# Reshaping a minibinder against a four-helix bundle copper-binding protein

The target is a copper-binding protein from Bacillales that folds into a four-helix bundle. The binding site lies along its helices, where methionines sit among histidines and charged side chains.

Target sequence: MMFPRVHKIVQECGAMCEHMASHFLCMPDARSRIHQIQLLRDCATICETLSCYIARRSVFAKAAANLCAYICEVCGNECAKFADRESQMCSRMCLKCAQECRTFAA

Starting minibinder, 69 residues: DSKEEIKEKLREIEDTLDDILDALRALVNLIVKYGSPKAAHEAVTEYFYIAAEFYEIQDEIEKIIEALN

In silico complex, binder last:
């Protein structure tokens, strides 16, 4: 493993958030999920940024991880409000990522 | 001493789970490359379901390692 484990988790969360935001946009109830979709896109963006900072050993990696943890927690809590299997999976992945980011930033 | 051996075995299991996810990702990428758009979308969605389950298993393993301290 070339980078810390948190790097892989952050990359996976970011990819999942981007994929699921696109998935939910195509669902019949997309309008009821606009806040969820917006948070998934925000989560994807900060995860991509943090992944870059971890890989380059940026002095800003811990600050980005704190923001990533916050965004992933907010996103995970929003996803938890929806009963479908996909939203519950998004919640679990985002909350896992948030915890890993907090541990990294500590 | 035997606690340290158990912890080492548990970490090996976590590494094996990572290797399996890497192999699954490679299989999904082949489906993305050669499959229909519908098949690619479904395969990526299923990958994330499986990954979420694997991360939960790894979390439980970490709890056991911590309990052995």
């Amino acid at each position: 493993m070339m980078f810390p484990r948190v790097h892989k988790i952050v990359q996976e969360c970011g990819a999942m958030c981007e994929h699921m935001a696109s998935h939910f946009l195509c669902m019949p109830d997309a309008r009821s999920r606009i806040h969820q979709i917006q948070l998934l896109r925000d989560c994807a963006t900060i995860c991509e940024t943090l992944s870059c900072y971890i890989a380059r050993r940026s002095v800003f990696a811990k600050a980005a991880a704190n923001l990533c943890a916050y965004i992933c927690e907010v996103c995970g809590n929003e996803c938890a409000k929806f009963a479908d299997r996909e939203s519950q999976m998004c919640s679990r992945m985002c909350l896992k990522c948030a915890q890993e980011c907090r541990t990294f930033a500590a | 001493d035997s606690k340290e051996e158990i912890k080492e075995k548990l970490r090996e299991i976590e590494d094996t789970l990572d290797d399996i996810l890497d192999a699954l990702r490679a299989l999904v990428n082949l489906i993305v490359k050669y499959g229909s758009p519908k098949a690619a979308h479904e395969a990526v969605t299923e990958y994330f379901y499986i990954a979420a389950e694997f991360y939960e298993i790894q979390d439980e393993i970490e709890k056991i390692i911590e309990a052995l301290n």

All structures and outcomes here are computed predictions, and no binding has been measured.

The binder's second helix makes most of the contacts, running from target His19 and His23, across Met16, Met89 and Met93, to Lys96. Target Arg85 and Arg92 border this path, while the binder's first helix reaches target Lys8 and Glu12. Each candidate is built from and compared with the working design, the best one so far.

## Phe48Met + Glu53Lys

This candidate ranks about the same as the start, which stays the working design. Binder Phe48 rests against target Ala15, Met16, His19 and Met89; methionine keeps Met16 and Met89 and adds Met20, perhaps enough to compensate. Lysine turns binder Glu53's salt bridge with target Arg92 into a meeting of like charges.

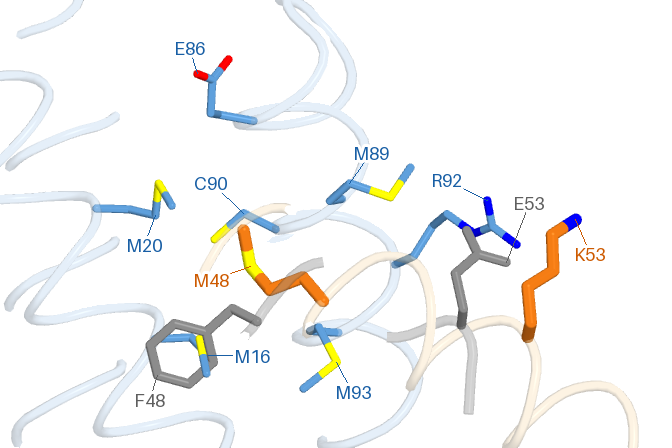
Phe48Met + Glu53Lys near target Met16, Met89 and Arg92, with old side chains gray, new ones orange and target residues blue. In every panel, a dashed line is a polar contact in that particular model; the text counts only contacts that most of the models share.

## Asp18Gln + His41Gln

Predicted affinity holds steady, and neither substitution is kept. Binder position 18 only grazes target Lys8 either way. Glutamine preserves binder His41's hydrogen bond to target His23 but gives up the ring's packing against His19 and His23.

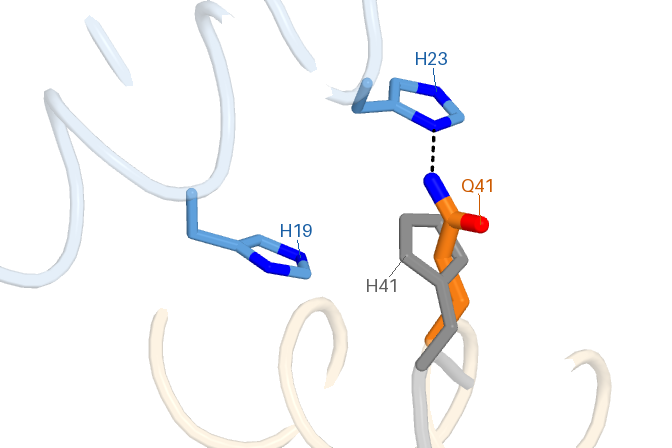
His41Gln beside target His19 and His23.

## Phe48Ile + Glu53Tyr

This pair is predicted to bind more weakly and is dropped. No reliable binding arrangement emerges, so the new contacts are unknown. Short, branched isoleucine may not cover the patch around target Met16, and tyrosine cannot replace the salt bridge to target Arg92.

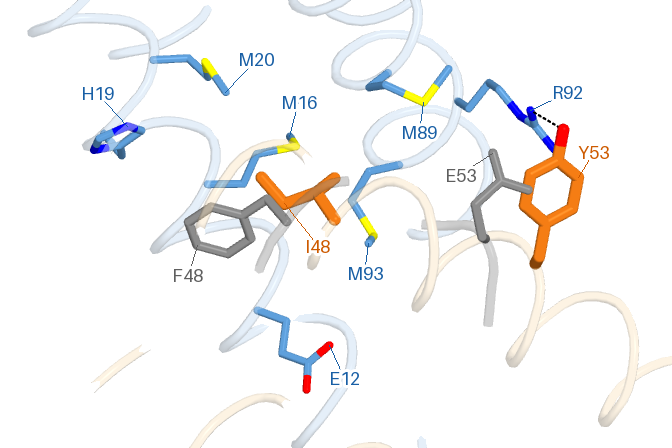
Phe48Ile + Glu53Tyr with target Met16, His19, Met89 and Arg92.

## Thr45Lys + Phe48Lys

Predicted affinity decreases sharply, and the lysines are discarded. The binder can no longer be placed with confidence. Its Thr45 normally hydrogen-bonds to target His19, beside the largely nonpolar patch under binder Phe48, and burying positive charges there is probably costly.

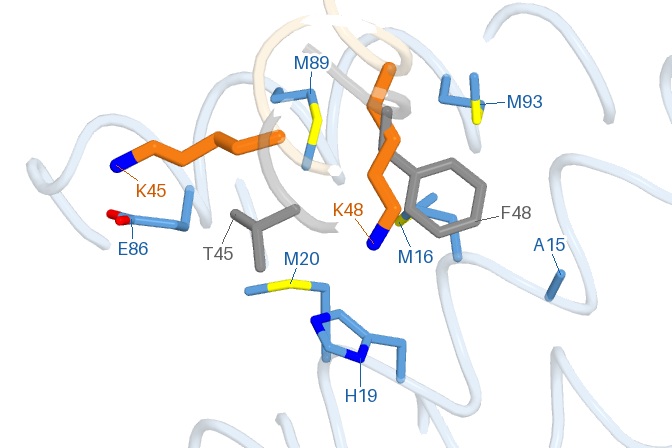
Thr45Lys + Phe48Lys with target Ala15, Met16, His19 and Met89.

## Val44Gln

The ranking hardly moves, so valine stays. Both side chains lie against target His19, and glutamine adds a hydrogen bond to it. An exposed hydrogen bond competes with water, which may explain the lack of benefit.

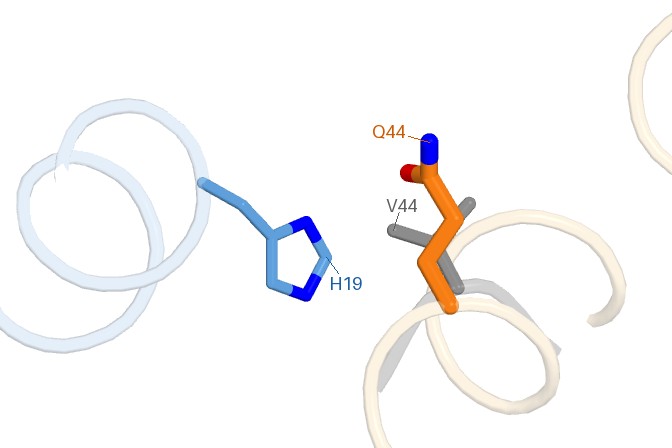
Val44Gln next to target His19.

## Glu14Ile + Tyr49Phe

The modelled interface improves, and this becomes the working design. Without its hydroxyl, the ring at binder position 49 still lies against target Arg85 and Met89 and now also meets Glu86. Binder Tyr55 gains contact with target Ile9. Binder position 14 makes no consistent target contact before or after, but the two substitutions' effects cannot be separated.

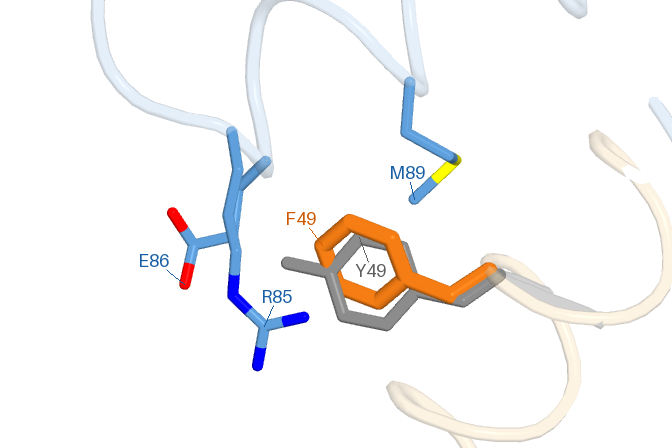
Tyr49Phe among target Arg85, Glu86 and Met89.

## Asp18Leu + Phe48Leu

The two leucines rank far worse and are rejected, with no dependable model of the complex. In the working design, binder Asp18 forms a salt bridge with target Arg5, which leucine cannot make. At binder position 48, leucine may lack the reach to span target Met16, His19 and Met89.

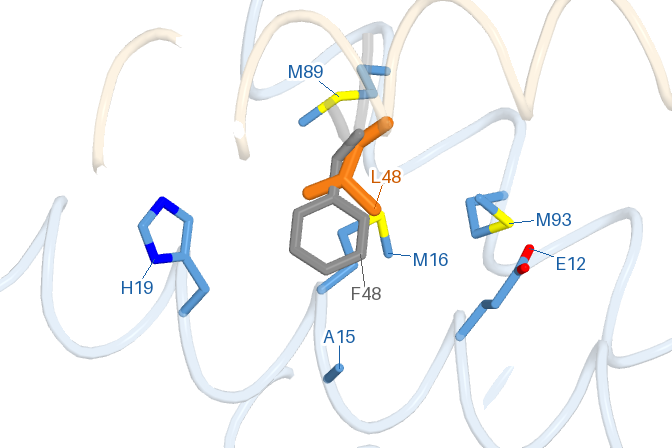
Phe48Leu with target Ala15, Met16, His19 and Met89.

## Arg25Asn + Phe49Asp

Predicted affinity is essentially unchanged, and the working design stands. Asparagine loses binder Arg25's salt bridge to target Glu12, while aspartate forms one with target Arg85 and still touches Met89. Binder Phe48 also loses contact with target Ala15 and His19. Gains and losses may cancel.

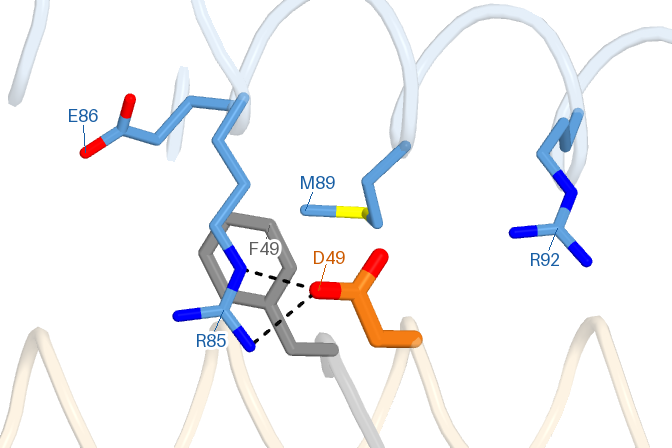
Phe49Asp near target Arg85, Glu86, Met89 and Arg92.

## Glu46Ser + Phe49Gln

This candidate ranks about level with the working design and is set aside. Both new side chains hydrogen-bond to target Arg85, replacing binder Glu46's salt bridge and Phe49's packing. This edge of the site appears to accept polar partners as well as a ring.

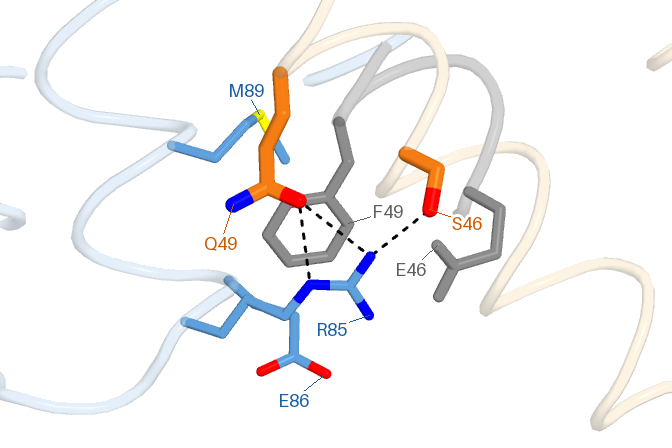
Glu46Ser + Phe49Gln beside target Arg85, Glu86 and Met89.

## Ala52Pro

Proline is predicted to destabilize the complex severely and is not kept. Binder Ala52 sits against target Met93, whereas the variant has no trustworthy placement. Proline lacks the backbone hydrogen bond donor a helix needs, so it probably distorts the main binding helix.

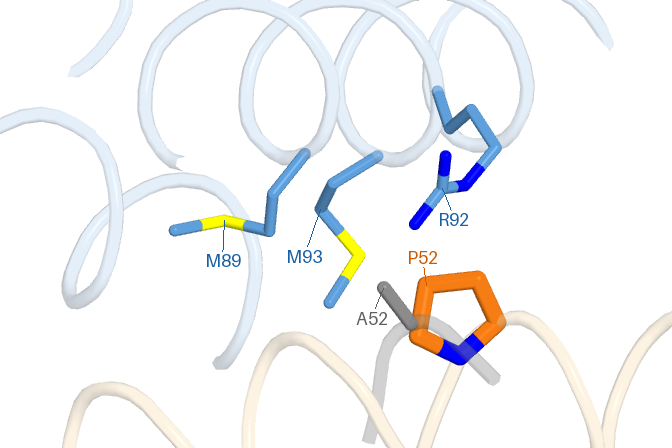
Ala52Pro with target Met89, Arg92 and Met93.

## Val44Asn + Tyr55Phe

Predicted affinity increases, and both substitutions carry forward. Asparagine keeps valine's contact with target His19 and adds a hydrogen bond. Phenylalanine gives up tyrosine's hydrogen bond to target Glu12, but nestles against Glu12 and Lys96 while retaining Ile9 and Met93. Binder Arg25 loses its salt bridge in this model. Broader ring packing is a plausible cause of the gain, though neither substitution is tested alone.

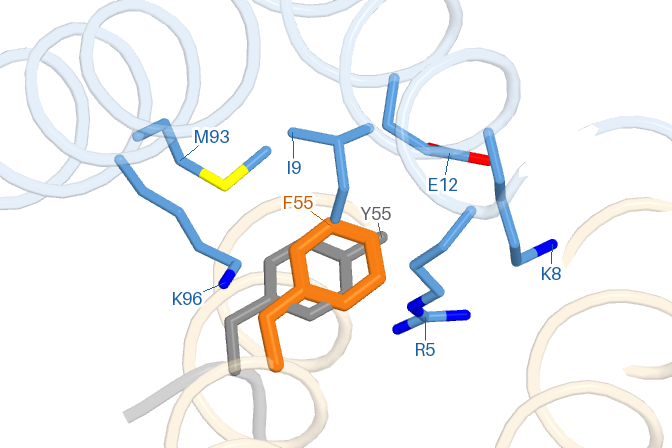
Tyr55Phe among target Ile9, Glu12, Met93 and Lys96.

## Phe48Leu + Glu56Asp

The candidate is predicted to bind much more weakly and is dropped. Its position on the target is uncertain. Aspartate may be too short to preserve binder Glu56's salt bridge with target Arg92, but Phe48Leu now accompanies steep declines with two different partners, making it the likelier cause.

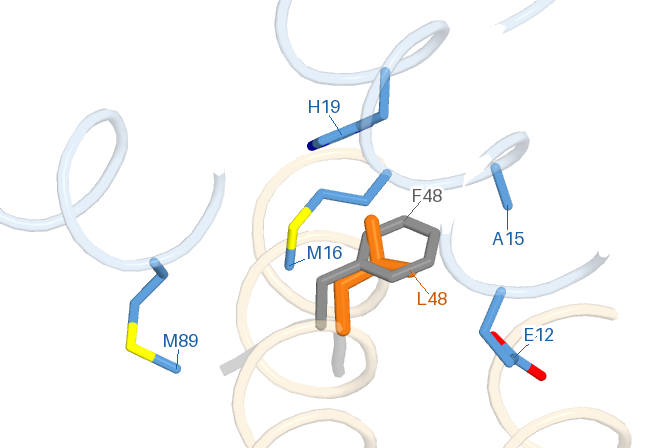
Phe48Leu with target Glu12, Met16, His19 and Met89.

## Leu17Met

The modelled interface is about as good as before, so leucine remains. Neither side chain at this first-helix position makes lasting contact with the target.

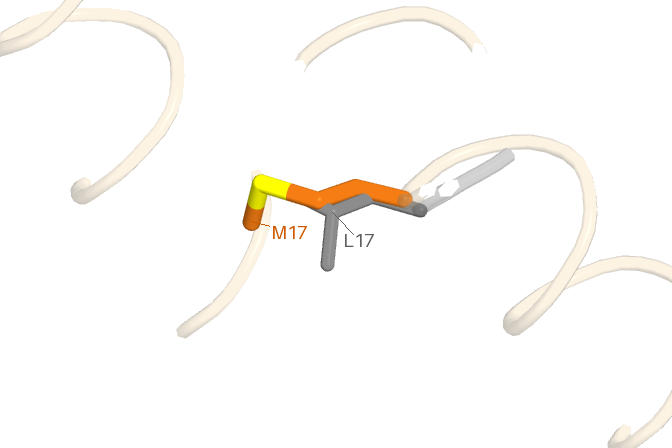
Leu17Met, with no target residue close enough to draw.

## Phe49Arg

With arginine, the modelled interface deteriorates badly, and phenylalanine stays. Of the ring's partners, target Arg85, Glu86 and Met89, only Arg85 remains, now facing another positive charge. Binder Ala52 also loses target Met93. Since candidates with aspartate or glutamine here hold their rank, repulsion is a better explanation than loss of the ring.

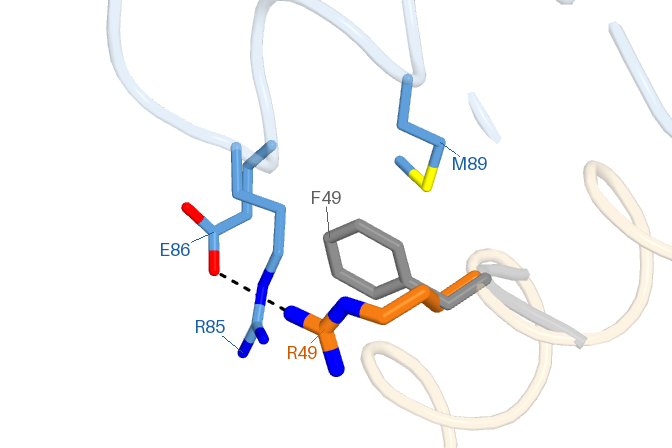
Phe49Arg beside target Arg85, Glu86 and Met89.

## Leu21Phe

This substitution ranks worse and is left behind. Leucine only brushes target Lys8, whereas phenylalanine presses against it, and binder Arg25 regains its salt bridge with target Glu12. These added contacts do not explain the decline.

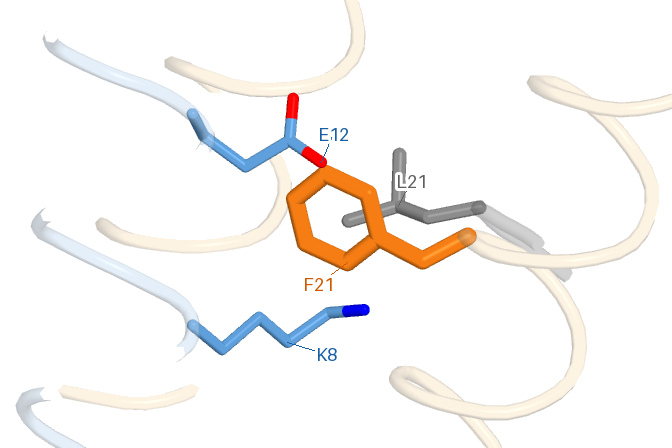
Leu21Phe near target Lys8 and Glu12.

## Lys9Ile + Lys33Ala

Removing these binder lysines leaves predicted affinity about where it is, and neither change is adopted. Both positions lie on the first helix, without persistent target contact before or after.

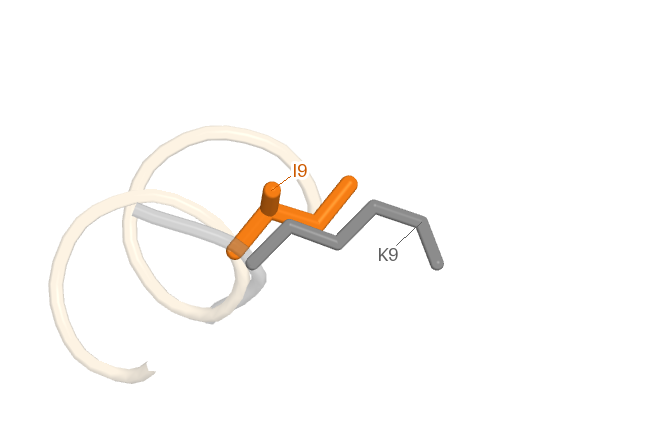
Lys9Ile, with no target residue near enough to show.

## Ala52Val

Valine is predicted to stabilize the complex and joins the working design. It keeps alanine's contact with target Met93 and also reaches Arg92, suggesting that its extra methyl groups fill spare room. Binder Phe55 gains contact with target Lys8, and target Arg5 switches its salt bridge from binder Asp18 to Asp59.

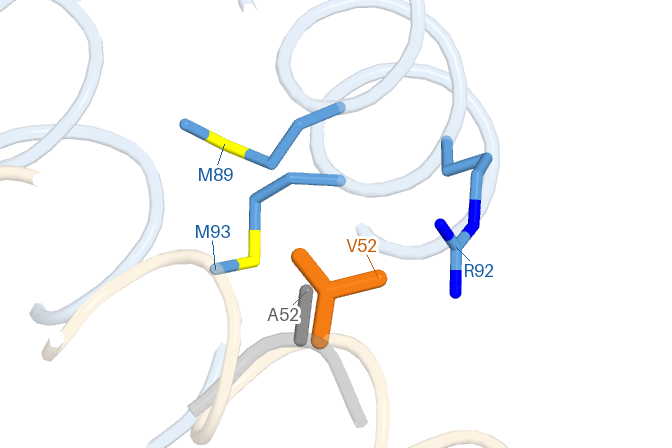
Ala52Val against target Met89, Arg92 and Met93.

## The final design

The best design combines Glu14Ile + Val44Asn + Tyr49Phe + Ala52Val + Tyr55Phe. It ranks far better than the start, and its interface is predicted with confidence.

Final sequence: DSKEEIKEKLREIIDTLDDILDALRALVNLIVKYGSPKAAHEANTEYFFIAVEFFEIQDEIEKIIEALN

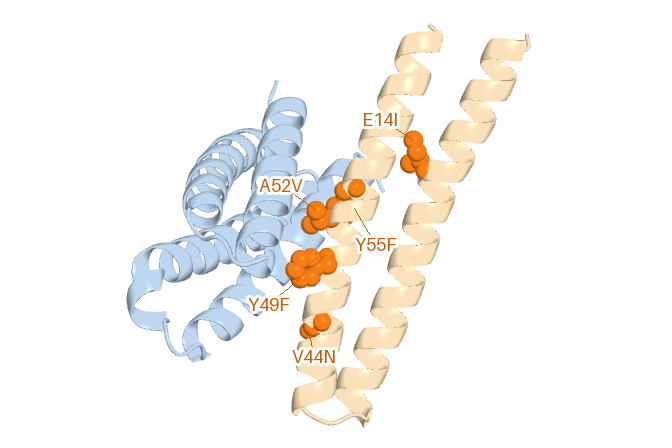
The final complex, with the target pale blue, the binder pale orange and side chains that differ from the start as orange spheres.

## What this target wants from a binder

The predictions favor an unbroken helix that lays nonpolar side chains across target Met16, Met89 and Met93. Binder Phe48 appears central. Flexible methionine seems tolerated there, while candidates with isoleucine, leucine or lysine rank worse, though each carries a second substitution. Binder position 52 favors valine over alanine, the only gain traced to a single substitution. Phenylalanines at binder positions 49 and 55 both belong to improved pairs, and position 49 also seems to accept acidic or amide partners for target Arg85.

Polar contacts surround this core in the final model. Binder His41, Asn44 and Thr45 meet target His19, and binder Arg25 and Tyr47 engage target Glu12. Binder Asp22, Glu46, Glu53, Glu56 and Asp59 pair with the target's lysines and arginines. Several of these outer contacts appear replaceable, and an extra hydrogen bond need not raise predicted affinity.

The predictions argue against proline at binder position 52, positive charge at 48 or 49, a branched aliphatic side chain at 48, and a bulky ring at 21.